An arginine near the start of a helix stands out in this site on a pyrin domain-containing protein from Pelobates, offering a charged tip and a long aliphatic stem beside a hydrophobic patch. The binder is a 94-residue minibinder. All structures and outcomes here are computed, not measured, and real binding may differ.

Target sequence: MARTTRGLILSALEDLLEVDFRRFKNHLNDATIITGFGPIPRGRLENADRMDTANIVYNHFSERNSLIATIITLEAIDQRSLADRLRNEIPANYQADLR

Starting binder: SKRSEEEREFVAEAIQEYADKILEKAKNEEVREIIKELKSELKKVKSKEELFKVLEKFAEKMEEFIEKNDDEEGRKFAKQMSKYLKLVIRIFKN

A model of the two together, with the target as the first chain:
């Protein structure tokens, strides 16, 4: 079964401790990829829970680049284990969410 | 392996998506042609080794553009593209 892009992002965010999830949101705009997509407004992230954040990331970047942005941000907050896991979960089994 | 092939396809398609986004904005003709050539070569790669050789080649082409040209708009998008390609190489090559 293919896992959705949004589902993969959410799964990674759900495994973050609360302090690390706040760090993720604070570093999300540091990813070099987002210079081409523009920054995410910080007001939208401030009170976003993990599901809200996954949706924001998914809708802000292109399909596959939302996963790359998530990986980059996880690395930036020293969550290399989760970043590696997410990278390894990018099989042909995921599928794009319908928009 | 099958997983390796799937990762190659994912990366190639991610780059196609990013390149299209840059092409929506970039006006410098030389930068646009380098990006279009990258997109064409990505369609032909058959292995991760070939993929990363292509990515390294085009990151270098963008850096050469940056060194030789003083068009600020062109340099901006060439820098964005070079940074993106280097980032993808860092994440997926190993």
């Amino acid at each position: 079964m293919a896992r959705t892009t949004r589902g993969l992002i959410l799964s990674a965010l759900e495994d973050l401790l609360e302090v690390d999830f706040r760090r993720f949101k604070n570093h999300l705009n540091d990813a070099t990829i987002i210079t081409g997509f523009g920054p995410i407004p910080r007001g939208r992230l401030e009170n976003a829970d993990r599901m809200d954040t996954a949706n924001i990331v998914y809708n802000h970047f292109s399909e596959r680049n939302s996963l790359i942005a998530t990986i980059i941000t996880l690395e930036a907050i020293d969550q290399r284990s989760l970043a590696d896991r997410l990278r390894n979960e990018i099989p042909a089994n995921y599928q794009a969410d319908l928009r | 392996s099958k997983r390796s092939e799937e990762e190659r396809e994912f990366v190639a398609e991610a780059i196609q998506e990013y390149a299209d986004k840059i092409l929506e904005k970039a006006k410098n003709e030389e930068v646009r042609e380098i990006i279009k050539e990258l997109k064409s070569e990505l369609k032909k790669v058959k292995s991760k080794e070939e993929l990363f050789k292509v990515l390294e080649k085009f990151a270098e082409k963008m850096e050469e553009f940056i060194e030789k040209n003083d068009d600020e708009e062109g340099r901006k998008f060439a820098k964005q593209m070079s940074k993106y390609l280097k980032l993808v190489i860092r994440i997926f090559k190993n």

Residues belong to the binder unless marked as the target's. On helix 1, F10 lies against target R64, L67, I68, I90 and Y94, while E17 forms a salt bridge with that arginine. On helix 4, Y84 hydrogen-bonds to target N65, L87 and I91 cover target I72, and R90 pairs with target E75. Each candidate is made from the incumbent, the best design so far, and compared with it.

## Candidate 1: R3K, K25R

R3K with K25R leaves predicted affinity about level. Position 3 trades its contact with target P91 for a graze of target N88, and position 25 loses its hydrogen bond to the backbone of target G36. Neither original contact appears essential, and the starting design remains the incumbent.

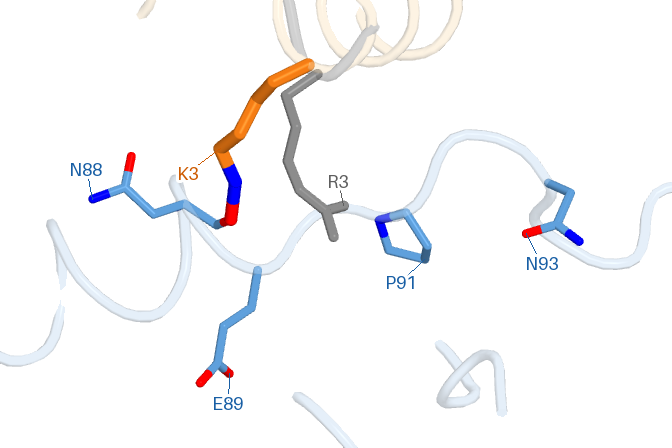
R3K near target N88 and P91, with the old side chain gray, the new one orange and target residues blue. In every panel, a dashed line is a polar contact in that particular model; a bond that most other predictions lack is treated as absent in the text.

## Candidate 2: F10W, I91F

F10W and I91F together score about the same as the incumbent and are not kept. W10 meets the same target residues as phenylalanine, suggesting room for a larger aromatic ring. F91 extends to target I71 and E75 without evident benefit.

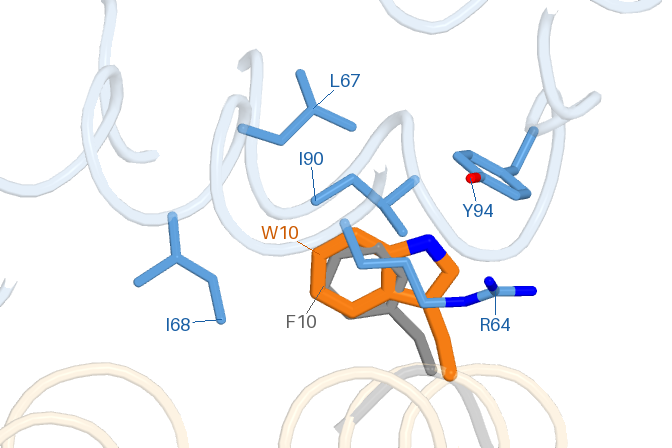
F10W among target R64, L67, I68, I90 and Y94.

## Candidate 3: E6H, F10M, Y84F

With E6H, F10M and Y84F, predicted affinity falls sharply. H6 reaches target Y94, but M10 loses target L67 and Y94, and F84 lacks the hydroxyl that bonded to target N65. The salt bridges of E17 and R90 also disappear, so the damage cannot be assigned to one mutation.

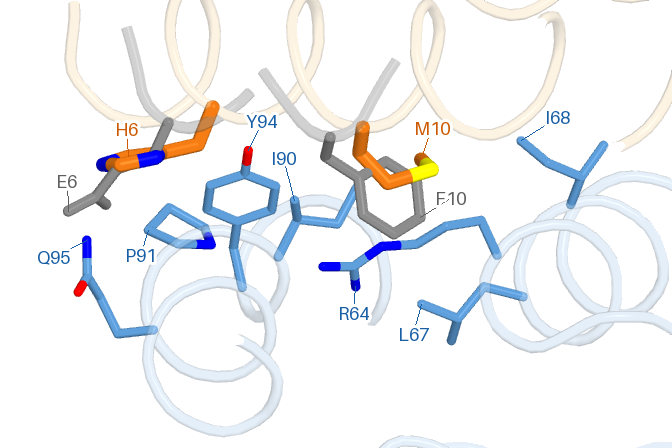
F10M and E6H near target R64, I68, I90, P91 and Y94.

## Candidate 4: E17H, I91Q

The pair E17H and I91Q scores far below the incumbent. H17 still bonds to target S62 but gives up the salt bridge and backbone bond to target R64. Q91 adds a hydrogen bond to target R87, while R90 parts from target E75. Losing the negative charge at 17 is a plausible cause, though not isolated.

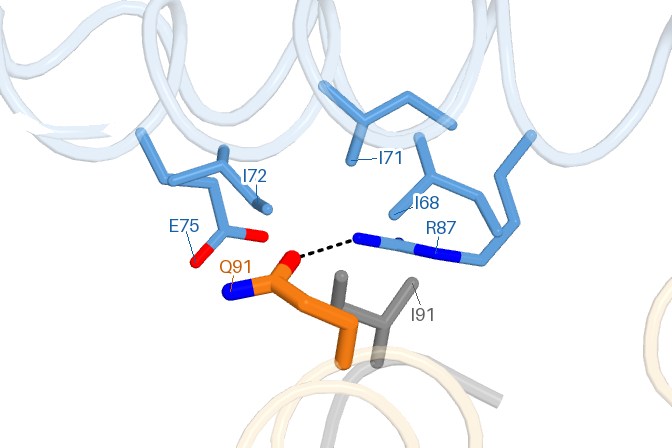
I91Q beside target I71, I72, E75 and R87.

## Candidate 5: R3G, Y84W, F92Q

Combining R3G, Y84W and F92Q is expected to hurt greatly. W84 keeps a bond to target N65 and spreads over a wider surface, but Q92 gives up the phenylalanine's packing against target I68 and R87. G3 makes no lasting contact and may weaken its helix. These losses may outweigh the new packing, or tryptophan may itself fit poorly.

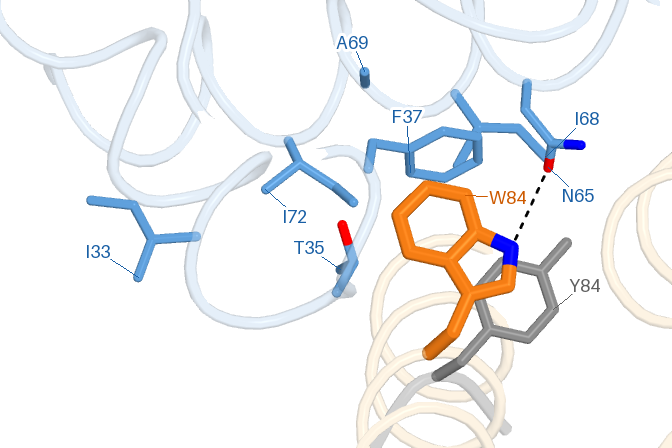
Y84W among target T35, F37, N65, I68, A69 and I72.

## Candidate 6: E13W, K21I, I91M

E13W, K21I and I91M make little difference to predicted affinity, and the incumbent stands. W13 still rests on target R64 and I21 on target F37, so neither contact seems to need a charge. M91 adds target I68 and I71, while the R90 salt bridge is lost.

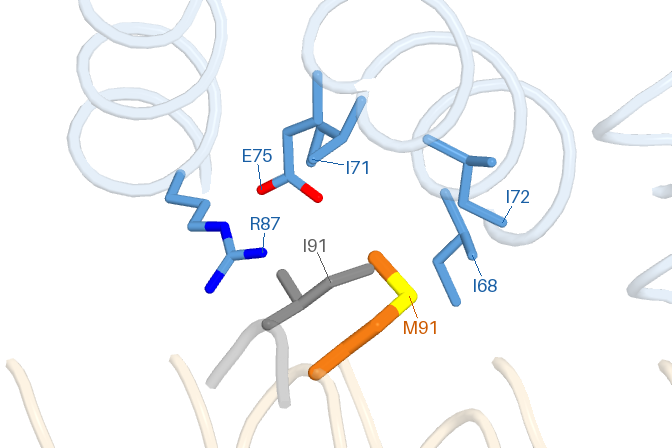
I91M beside target I68, I71, I72 and R87.

## Candidate 7: E13D, K21H, S47T

With E13D, K21H and S47T, predicted affinity rises, and this candidate becomes the incumbent. The shorter D13 forms a salt bridge with target R64, where glutamate only packed. H21 keeps the contact with target F37, and T47 sits in a loop off the interface. The new charge pair may contribute, but no mutation is tested alone.

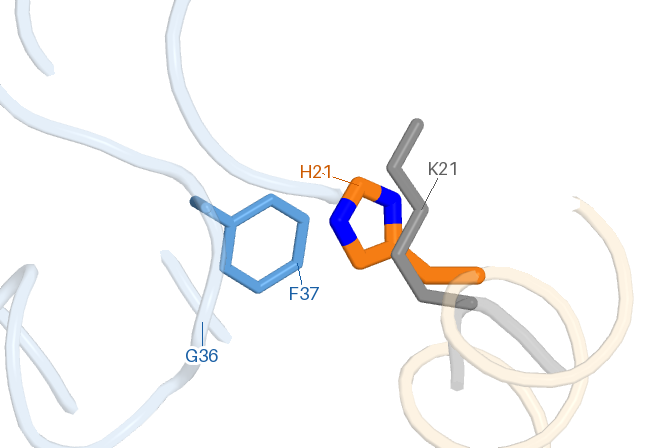
K21H next to target G36 and F37.

## Candidate 8: R3L, A14N, E17D

The candidate carrying R3L, A14N and E17D scores far below the new incumbent. D17 retains the salt bridge to target R64 but loses the hydrogen bonds to its backbone and to target S62, suggesting that reach matters as well as charge. N14 adds contacts with target N65 and I68, while Y84 stops packing against that asparagine. L3 stays clear of the target.

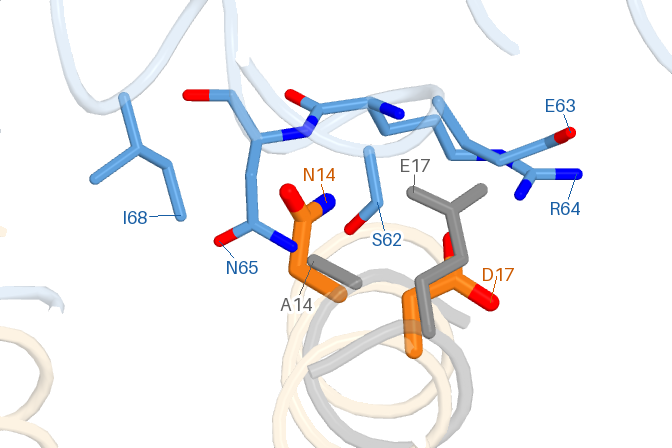
E17D and A14N near target S62, R64, N65 and I68.

## Candidate 9: F10W, I91P

F10W plus I91P is expected neither to help nor to hurt, and is set aside. W10 again reproduces the phenylalanine's contacts. P91 keeps a backbone bond to target R87 but leaves target I71 and I72. Proline usually disrupts helices, and may be tolerated here because the chain is about to end.

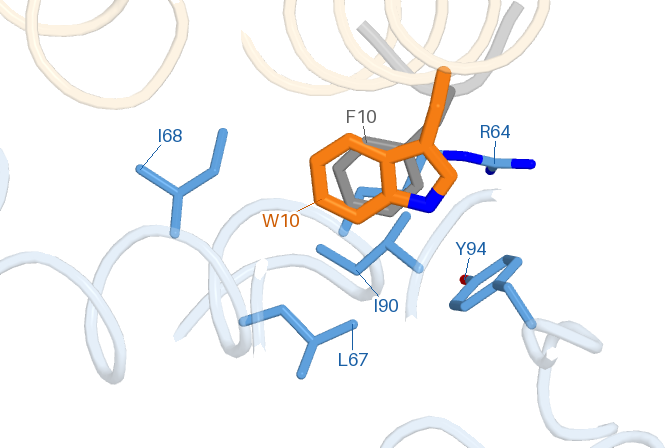
F10W surrounded by target R64, L67, I68, I90 and Y94.

## Candidate 10: A14I, E17R

A14I and E17R bring a steep fall in predicted affinity. R17 pairs with target E63, but abandons the glutamate's hydrogen bonds and puts a positive charge beside target R64. The bulkier I14 touches target I68 as F10 loses it. Both repulsion and crowding are plausible explanations.

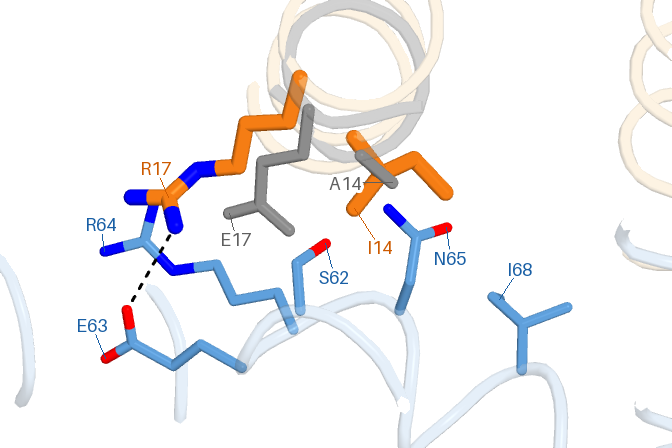
E17R and A14I near target E63, R64, N65 and I68.

## Candidate 11: D13W, K83E

D13W with K83E scores above the incumbent and replaces it. W13 lies against target R64 without the former salt bridge, and E83 brushes target T35, where lysine had no stable contact. Y18 and Y84 both gain target I34. Closer packing on that loop might help, but the contacts do not clearly explain the gain.

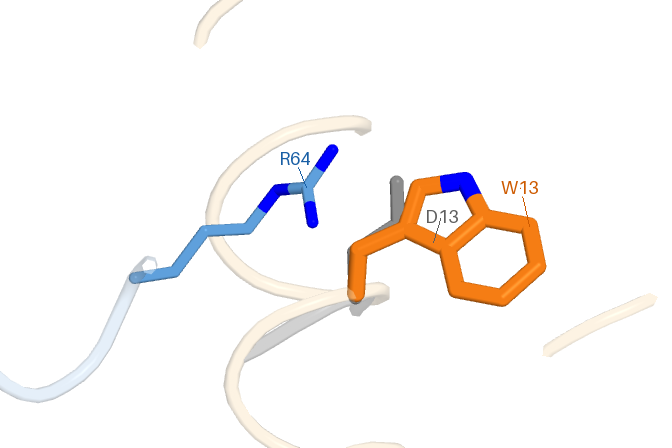
D13W beside target R64.

## Candidate 12: R3F, W13D, I91L

After R3F, W13D and I91L, predicted affinity is essentially unchanged, as is the incumbent. D13 restores the salt bridge to target R64, L91 keeps target I72 and bonds through its backbone to target R87, and F3 is unengaged. Tryptophan thus seems dispensable, hinting that K83E contributed to the preceding gain.

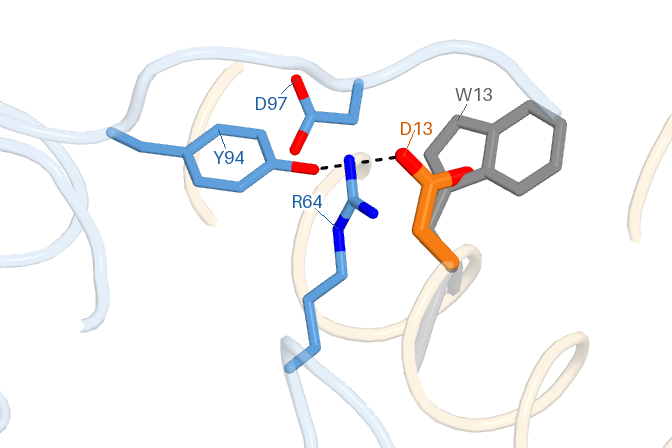
W13D with target R64, Y94 and D97.

## Candidate 13: E17Q, Y84S, I91Y

Together, E17Q, Y84S and I91Y are expected to hurt severely. The binder shifts on the target: neutral Q17 leaves target S62, E63 and R64 for target I68, S84 loses target N65, and Y91 moves to target D30, I34 and A76. F10 also slips off target R64 and L67. The lost polar contacts may have held the original orientation.

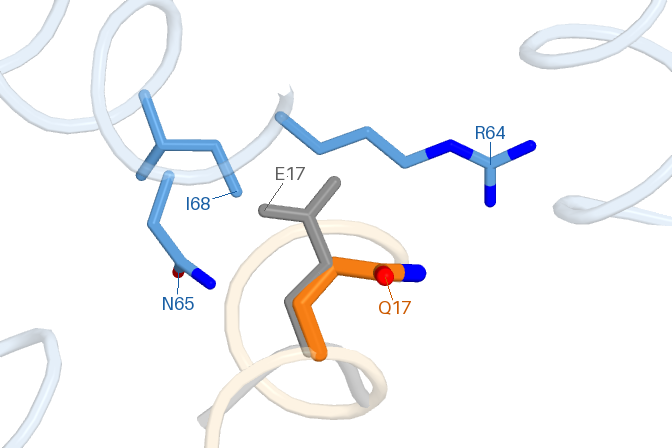
E17Q near target R64, N65 and I68, with the old binder laid onto the new pose.

## Candidate 14: R3Y, A14L, K25W

R3Y, A14L and K25W yield a candidate that scores far below the incumbent. Neither Y3 nor W25 holds a contact, so the bond to target G36 from position 25 goes. L14 reaches target I68, while F10 loses target L67 and I68. As with isoleucine, extra bulk at 14 may push helix 1 out of place.

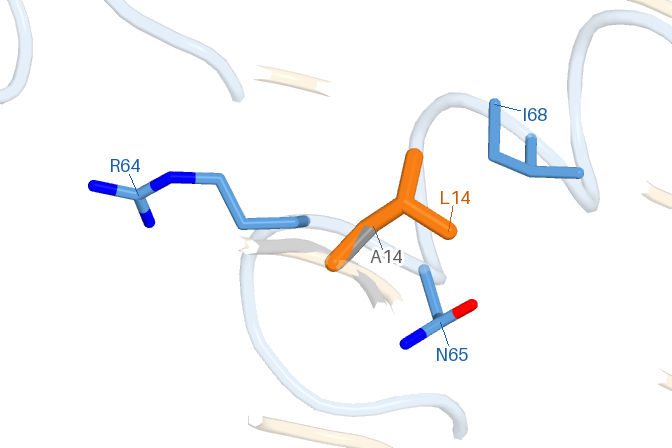
A14L against target R64, N65 and I68.

## Candidate 15: F10M, Y18Q, E83M

Under F10M, Y18Q and E83M, predicted affinity falls. M10 again misses target L67. Q18 preserves the bond to the backbone of target T35 but not the ring's packing on target I34 and F37, and M83 only skims the same loop. Removing either aromatic ring could be responsible, as could removing the charge at 83.

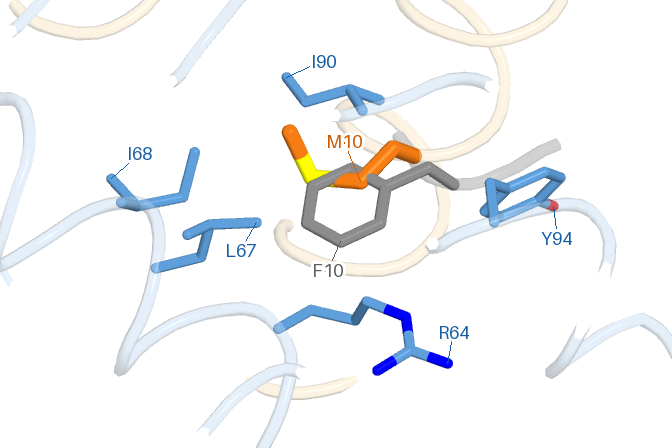
F10M among target R64, L67, I68, I90 and Y94.

## Candidate 16: R3L, Y84F

R3L with Y84F is expected to hurt. F84 still lies against target I34 and N65 but cannot hydrogen-bond to the latter, while L3 picks up target A92. Since position 3 has tolerated other changes, the missing hydroxyl is the likelier cause.

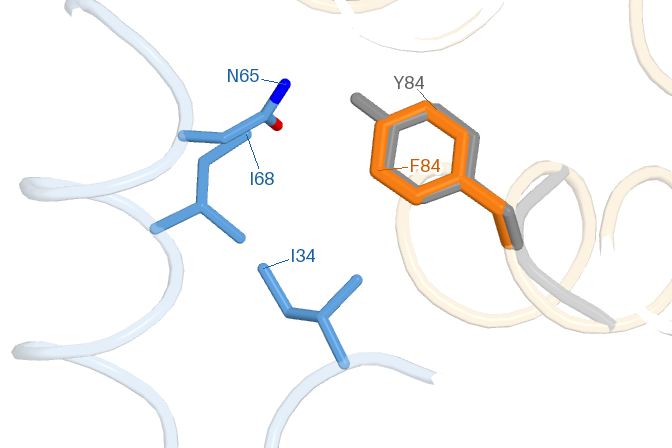
Y84F beside target I34, N65 and I68.

## Candidate 17: R3F, W13E

The combination of R3F and W13E scores level with the incumbent and is not carried forward. E13 leans on target R64 much as tryptophan does, and F3 finds no steady partner. Position 13 again appears to accept quite different side chains.

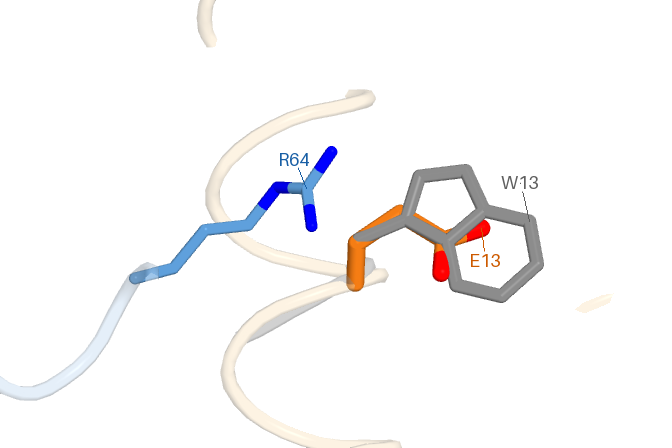
W13E next to target R64.

## Candidate 18: E6D, F10N, Y84F

With E6D, F10N and Y84F, predicted affinity falls a long way. Small, polar N10 retains only target I90 from the hydrophobic patch, F84 scarcely reaches target N65, and E17 loses its salt bridge. D6 meets target P91. The drop exceeds that of candidate 16, which shares Y84F, consistent with an added cost for losing the ring at 10.

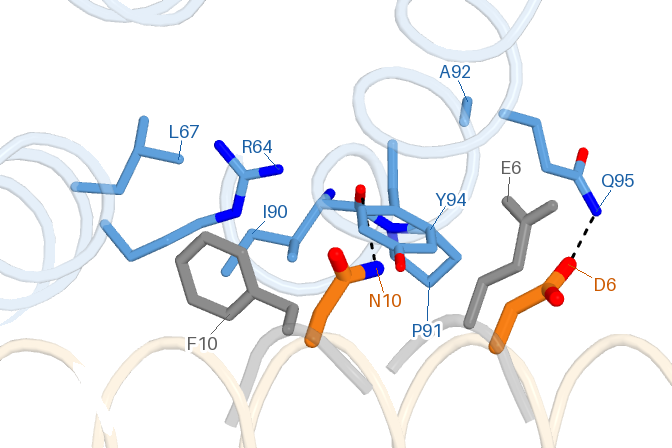
F10N and E6D near target R64, L67, I90, P91 and Y94.

## The resulting design

Candidate 11 is the best design overall, differing from the start by E13W, K21H, S47T and K83E. It scores above the starting binder, and its interface is predicted with confidence.

Final binder: SKRSEEEREFVAWAIQEYADHILEKAKNEEVREIIKELKSELKKVKTKEELFKVLEKFAEKMEEFIEKNDDEEGRKFAKQMSEYLKLVIRIFKN

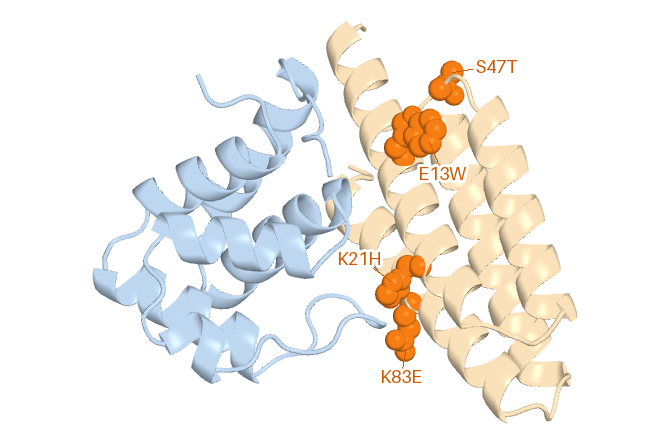
The final complex, with the target pale blue, the binder pale orange and side chains that differ from the start as orange spheres.

## What the target favors

Because mutations come in groups, these preferences are inferences. On helix 1, the predictions favor phenylalanine or tryptophan at 10 to cover the patch around target L67, I68 and I90, a small alanine at 14, and glutamate at 17, whose charge and length let it engage target R64 and S62 together. Tyrosine at 18 may add useful packing against target I34 and F37.

On helix 4, they favor tyrosine at 84, bonded to target N65, with hydrophobic L87 and F92 retained against target I72 and I68, although L87 is never varied. Positions 3, 13, 21 and 91 each accept several side chains, and extra contacts at 91 bring no evident gain. Glutamate at 83 is worth keeping, though its role is unclear.

The predictions argue against enlarging position 14, removing the rings at 10 or 92 or the hydroxyl at 84, and shortening, neutralizing or reversing the charge of the acid at 17.